Student: What is the target, and where does the binder sit?

Tutor: It is a type 11 methyltransferase from Rubrobacter, or possibly one domain of it. The site spans exposed strands and the neighboring helix and loops, mixing hydrophobic and charged side chains.

Student: The target sequence is: MGTPGERAVGEHYGREGLEERISAALRSAGADPLAPSVEELHAVDQLHTRGVRATLELAELAGASPGERVLDVGGGLGGPARILASRFGCRVVVLDVTEEFCRVGALLTARAGLGERVLFRHGSALEIPFPDASFDLAWTQHSTMNIPDKDRLYREIHRVLKPGGRLAMHEILAGPSGPPRRFPLPWAASPALSHLLPPNRMRASLSRAGLRELAWSDVTPQTAEWLKTRSSGRPSGPPPEAFANLLLSIREGRATAVQALLERPEAQLDGNGSR

The starting design, a 76-residue minibinder, is: MAKDMTDKELLKYLKENPDKPDVEWNEVGQEIFTRHQMDLGDLFELFELIKKASAGKLTPEEEKRYKDFLKNIEED

The predicted pose of the binder on its target:
């Protein structure tokens, strides 16, 4: 039991569930929580740096196309998934380890009219519950920073991608001065929960998993600029101090941001064929 | 809850709620996928066919495909 002040604050906010907090935020933004548009949901569902802009940039980099099957690994409330479905015509499965995100994400998706195009699966990225070669595109957007076993993660992503399928990633990595020292961060309350790799080790893990790099863009300056204008957290997101700590970590050379595209190569025809 | 439903109950739920996907819709669809080891593309196709059927917009080829889906799922 906390102090009286902590109990009073906890009783005021801690008894409201995630759905209620999101509904309140939608009403405050002028939307009907029972029938929001996808665009209205952007106020509450972009749980990554640079919001919708970053998602659109990554989708264009990936060449996201109508009818493609996408696995959004660690996709939270489904913000990027709903953009991929509504603007790019994709069919998306959101995989997330947080059951409440899956439940609320499915609810928001249904209310936005996309329930047949965006599905939610509660599960682990380290044991993806889908058969080999199920997806044209895998998507990670600020979802790997808590995962220590990057090799297992990327082996599973490779496994579920079709040959010729792609991984689009938008992630925070460690900087040249080492990992962040300031906590909380948006993905981690403490150092024990943060597992950033520097770019060279991240690339090595991707390569060991058999993913071939097609593009790699350092978006750290754009991320830092965006963070300068952040003044409040989202209902489902990290506290405001976590964003300030991320900006300071970037300035200290201890965090970077990347957008990248990788490919599971096409199946080899035989040893004599051209690849 | 979806795990306790028969195949007929799962399909009935989807057919009765073609325009109102909700949390149970998501669970029902994934239970069909898992129970019948469906290709993911087939699951999304089934969803499209259910929606077209409710709107009376199936072509003859789509109607045959849809009936085959329903038969295979209900017969296990």

Tutor: The complexes are computer models, and every binding outcome is a prediction drawn from them rather than a measurement.

Student: With the starting design as the reference, how does E48S fare?

Tutor: It is predicted to be tolerated. E48, in the binder's third helix, only grazes target R91, E116 and R117, and serine still grazes E116, so little seems to be lost. The reference stays.

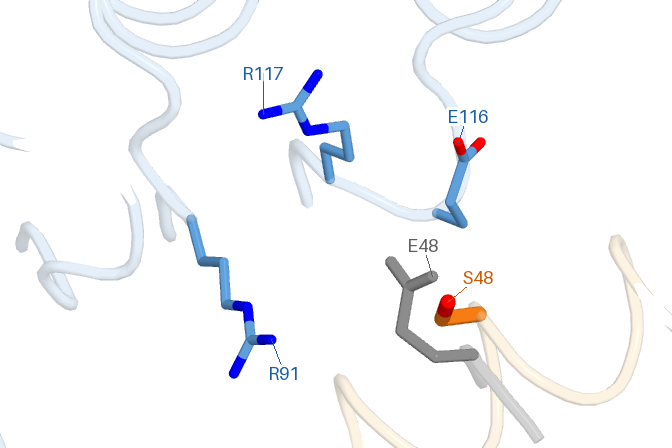
E48S beside target R91, E116 and R117, with the old side chain gray, the new one orange and target residues blue. Each close-up shows one of several predicted models, with close polar atoms joined by dashes; the text counts only contacts that most of the models share.

Student: What about P21I, D39V, F47I and E48Q together?

Tutor: This variant is predicted to be damaging and is dropped. In the reference, binder P21 rests on target G115, D39 forms a salt bridge with R69, and F47 lies against E116 and L119. Valine cannot make that salt bridge, but the variant has no reliable docked position, and no single mutation can be blamed.

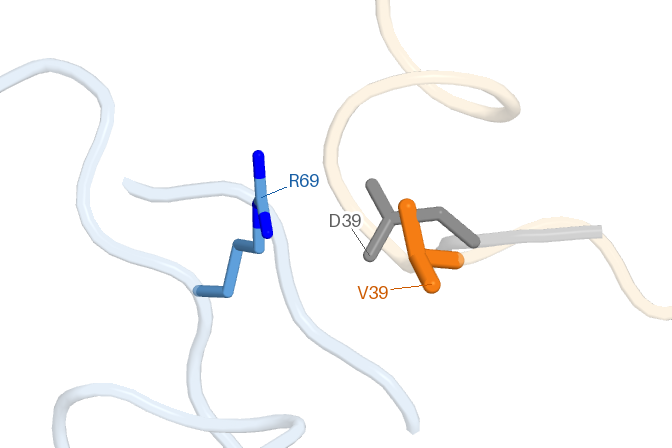
D39V near target R69, with the variant overlaid on the earlier design's pose.

Student: And N72D, in the fourth helix?

Tutor: It is predicted to be tolerated, leaving the reference as it is. Neither asparagine nor aspartate keeps contact with the target, which probably explains why the added charge matters little.

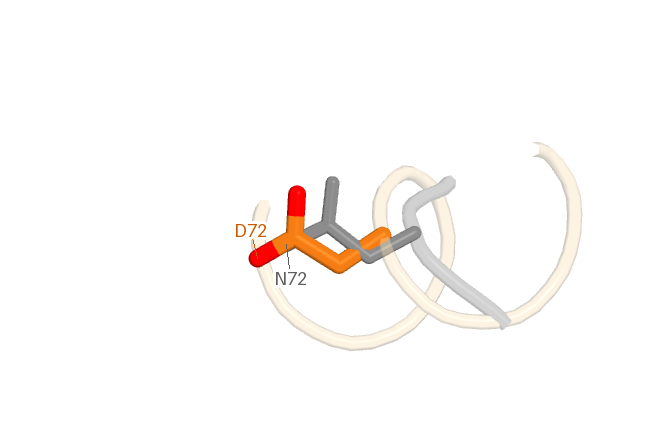
N72D, with no target residue close enough to draw.

Student: What does F47L do?

Tutor: F47L is predicted to be strongly advantageous and becomes the reference. In the third helix, phenylalanine touches target E116 and L119, whereas leucine keeps only L119. Binder Q30 also loses contact with R121. Leucine may fit against L119 more comfortably than a rigid ring, though the contacts alone do not explain so large a gain.

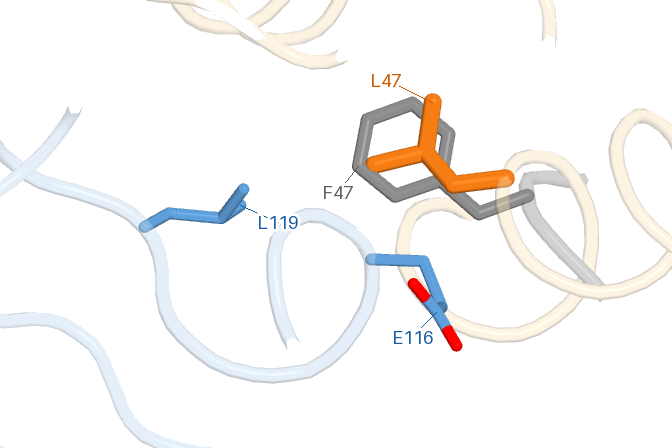
F47L beside target E116 and L119.

Student: How about L43V, one helical turn away?

Tutor: That mutation is predicted to be severely damaging, so L43 stays. Both side chains only brush target L119, and binder V23 even gains contact with R103, so the contacts offer no explanation. Valine is shorter and less suited to helices, and might disturb the binder's own packing.

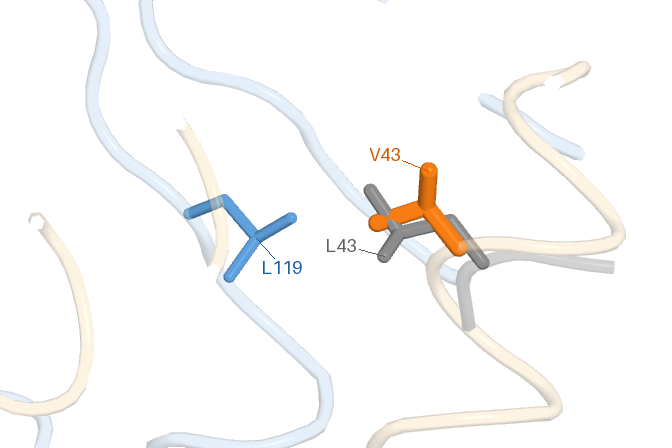
L43V beside target L119.

Student: What happens with F44E?

Tutor: It is predicted to be severely damaging and is discarded. F44, in the third helix, lies across target R91, V93, R117 and L119, while the glutamate variant finds no dependable binding position. Nearby arginines might seem to invite an acid, but this patch apparently needs a broad nonpolar surface against its hydrophobic residues and arginine stems.

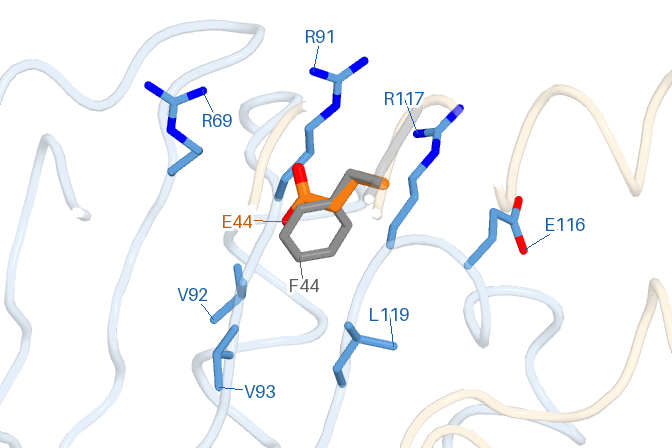
F44E overlaid on the earlier design's pose, among target residues including R91, V93, R117 and L119.

Student: And combining L40F, G41K, L47I and K51G?

Tutor: The combination is predicted to be heavily damaging, and the reference stands. Along the binder's third helix, L40 nestles against target R69, V93 and F135, G41 lies near R69 and R91, L47 meets L119, and K51 pairs with E116. The variant cannot be placed with confidence. Crowding, repulsion between lysine and the arginines, or the lost salt bridge could each contribute.

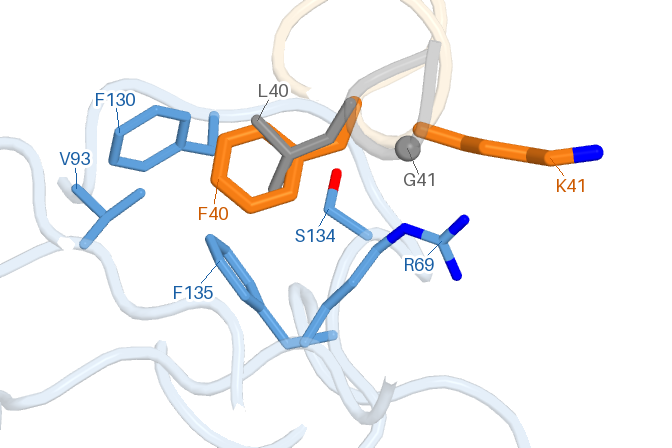
L40F and G41K near target R69, V93 and F135.

Student: How does Q30F in the second helix fare?

Tutor: Q30F is predicted to be highly advantageous, giving a new reference. Glutamine hydrogen-bonds to the backbone of target F120. Phenylalanine gives that up and settles against V93, L119, R121 and F130, and covering this largely hydrophobic patch probably repays the loss. Binder P21, V23 and F33 also gain contacts with target A110, R103 and P131, respectively.

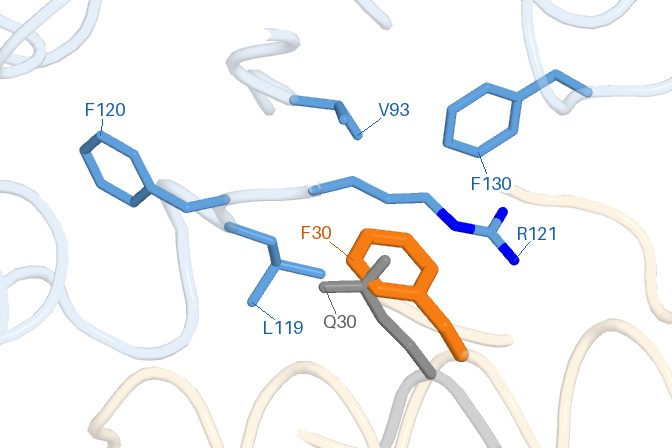
Q30F among target V93, L119, F120, R121 and F130.

Student: What about N26H, in the same helix?

Tutor: It is predicted to be tolerated, without replacing the reference. Asparagine touches target L119 and hydrogen-bonds to the F120 backbone. Histidine does both and adds a hydrogen bond to the G115 backbone, while binder W25 reaches E116. The additions bring no clear gain, perhaps because polar groups must shed water to pair up.

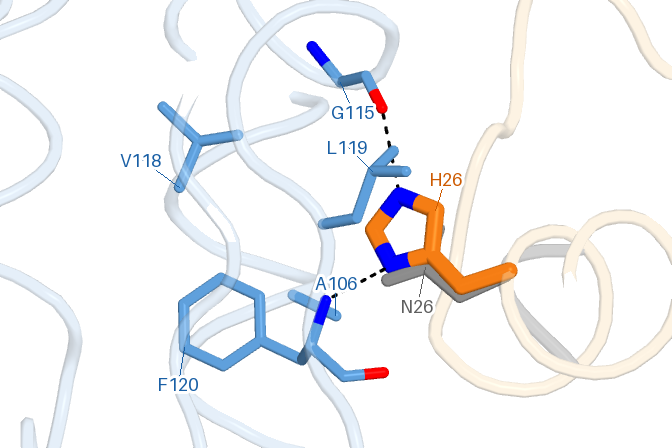
N26H near target G115, L119 and F120.

Student: Suppose N26H comes with K15I, P21M and E74L?

Tutor: This set is predicted to be advantageous, and all four mutations enter the reference. In a binder loop, P21 touches target A110 and G115, whereas the flexible methionine lies along G115 and E116. H26 again bonds to both backbone sites. Positions 15 and 74 have no lasting target contact before or after. Since N26H alone changes little, the other mutations probably contribute, but their shares cannot be separated.

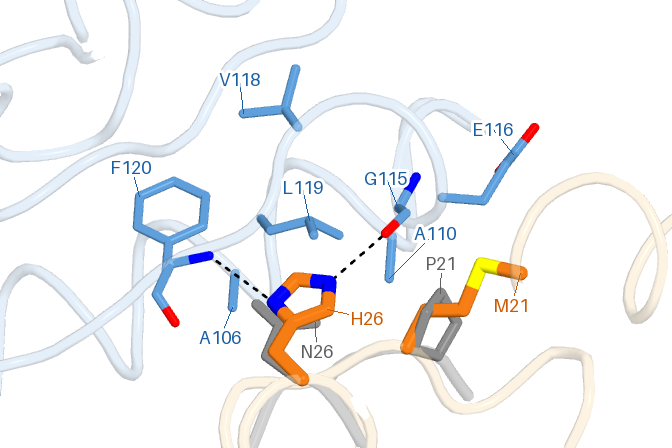
N26H and P21M near target A110, G115, E116, L119 and F120.

Student: What does D39L do?

Tutor: It is predicted to be tolerated, and the reference keeps D39. This loop aspartate forms a salt bridge with target R69, while leucine makes no stable contact, and binder V23 picks up C102. The bridge seems dispensable, as ion pairs exposed to water often are.

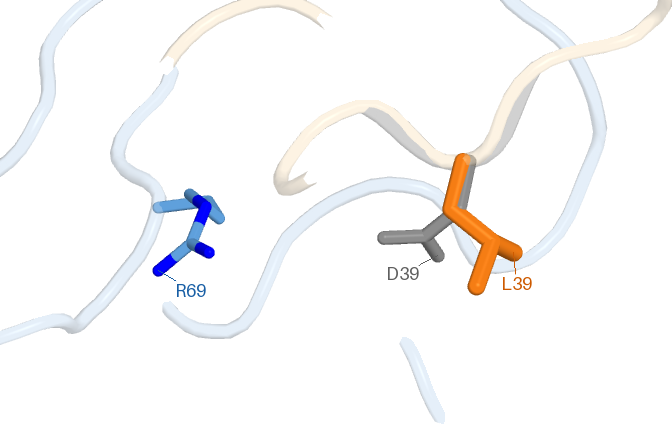
D39L near target R69.

Student: And V23D, H26M, T34K and G41Y together?

Tutor: They are predicted to be very damaging and are not kept. Binder position 23 still touches target R103. M26 rests on L119 and F120 but loses histidine's backbone hydrogen bonds. K34 loses threonine's faint contact with R121, and Y41 presses on R69, which glycine only skims. Binder M21 gains A110, but F30 loses V93. The missing hydrogen bonds and disturbed packing are plausible causes, though neither is isolated.

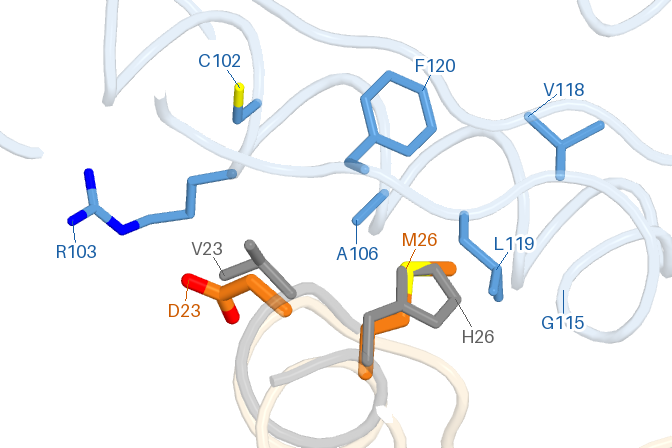
H26M and V23D near target R103, G115, L119 and F120.

Student: How does F30D turn out?

Tutor: F30D is predicted to be severely damaging, so F30 remains. The ring's contacts with target V93, L119, R121 and F130 give way to no credible pose. Phenylalanine outdoes both glutamine and aspartate here, suggesting that nonpolar coverage matters more than a possible charge pair with R121.

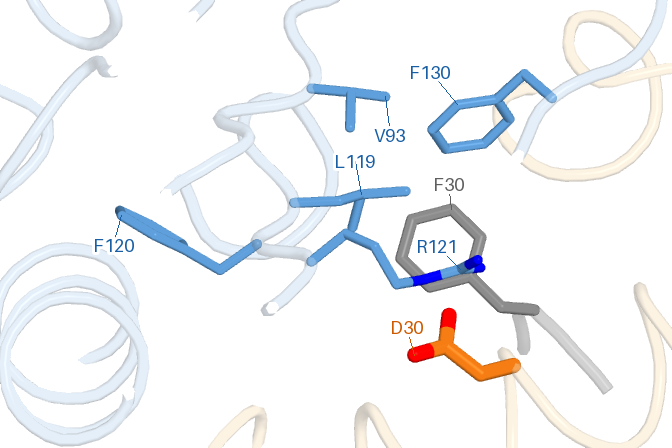
F30D among target V93, L119, R121 and F130.

Student: What about D22N, F33W, F44I and L47M?

Tutor: Together they are predicted to be strongly damaging, and the reference holds. Binder F44 spans target R69, R91, V92, V93, R117 and L119, but isoleucine retains only R91. W33 keeps F130 and trades P131 for S134, M47 still meets L119, and position 22 still skims A106. New contacts from binder V23 to C102 and F30 to F120, plus a salt bridge from E27 to R121, do not compensate. The shrunken footprint at 44 is a likely cause, consistent with F44E, but is not tested alone.

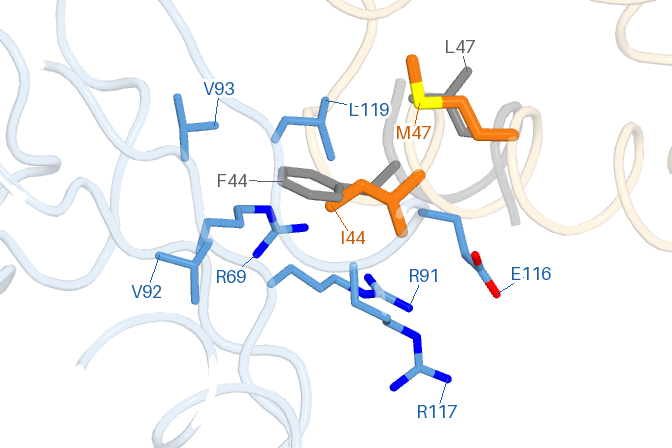
F44I and L47M near target R69, R91, V93, R117 and L119.

Student: And W25Y?

Tutor: This exchange is predicted to be tolerated and is not carried forward. Tryptophan, in the second helix, scarcely reaches target G115, and tyrosine has no persistent contact, while binder V23 gains C102. The position seems peripheral.

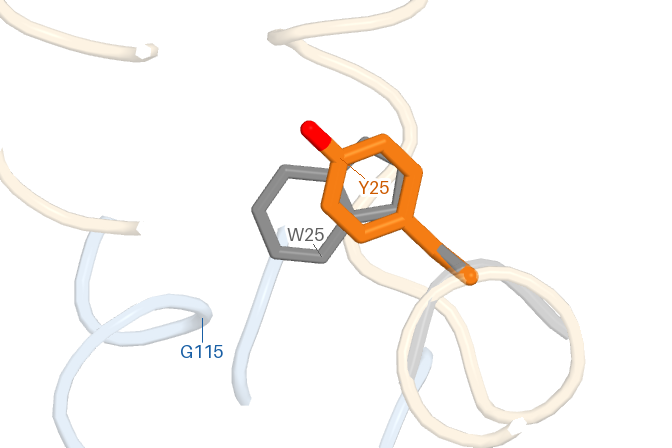
W25Y near target G115.

Student: What happens with E45D?

Tutor: It is predicted to be tolerated, so the reference is unchanged. Glutamate in the third helix only brushes target R91, whereas aspartate forms a salt bridge with it. The binder's G41 backbone also hydrogen-bonds to R91, and V23 touches C102. As with D39L, a surface salt bridge appears to count for little.

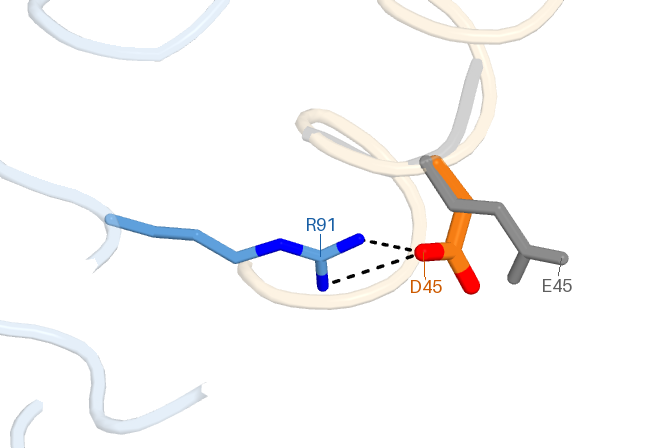
E45D beside target R91.

Student: Which design comes out best overall?

Tutor: The reference carrying K15I, P21M, N26H, Q30F, F47L and E74L. It has a confidently modeled interface and is predicted to bind far better than the start. Its sequence is: MAKDMTDKELLKYLIENPDKMDVEWHEVGFEIFTRHQMDLGDLFELLELIKKASAGKLTPEEEKRYKDFLKNILED

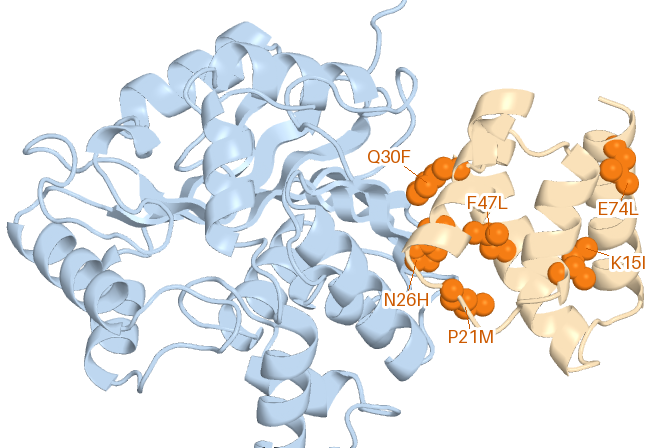
The final complex, with the target pale blue, the binder pale orange and side chains that differ from the start as orange spheres.

Student: So what does this target want from a binder?

Tutor: The predictions favor hydrophobic coverage around target V93 and L119. That means phenylalanine at binder positions 30 and 44, and leucine at 47. Leucine is also preferred to valine at 43, despite its slight contact. F33 and L40 extend the coverage to target F130, P131 and F135, and M21 lies along G115 and E116, though none of these is tested alone. At 26, asparagine or histidine can hydrogen-bond to the F120 backbone.

The edges are more forgiving, with substitutions at binder positions 25, 39, 45 and 48 changing little. The predictions argue against putting acids at 30 or 44, even with arginines nearby, and against giving up central packing for extra surface salt bridges.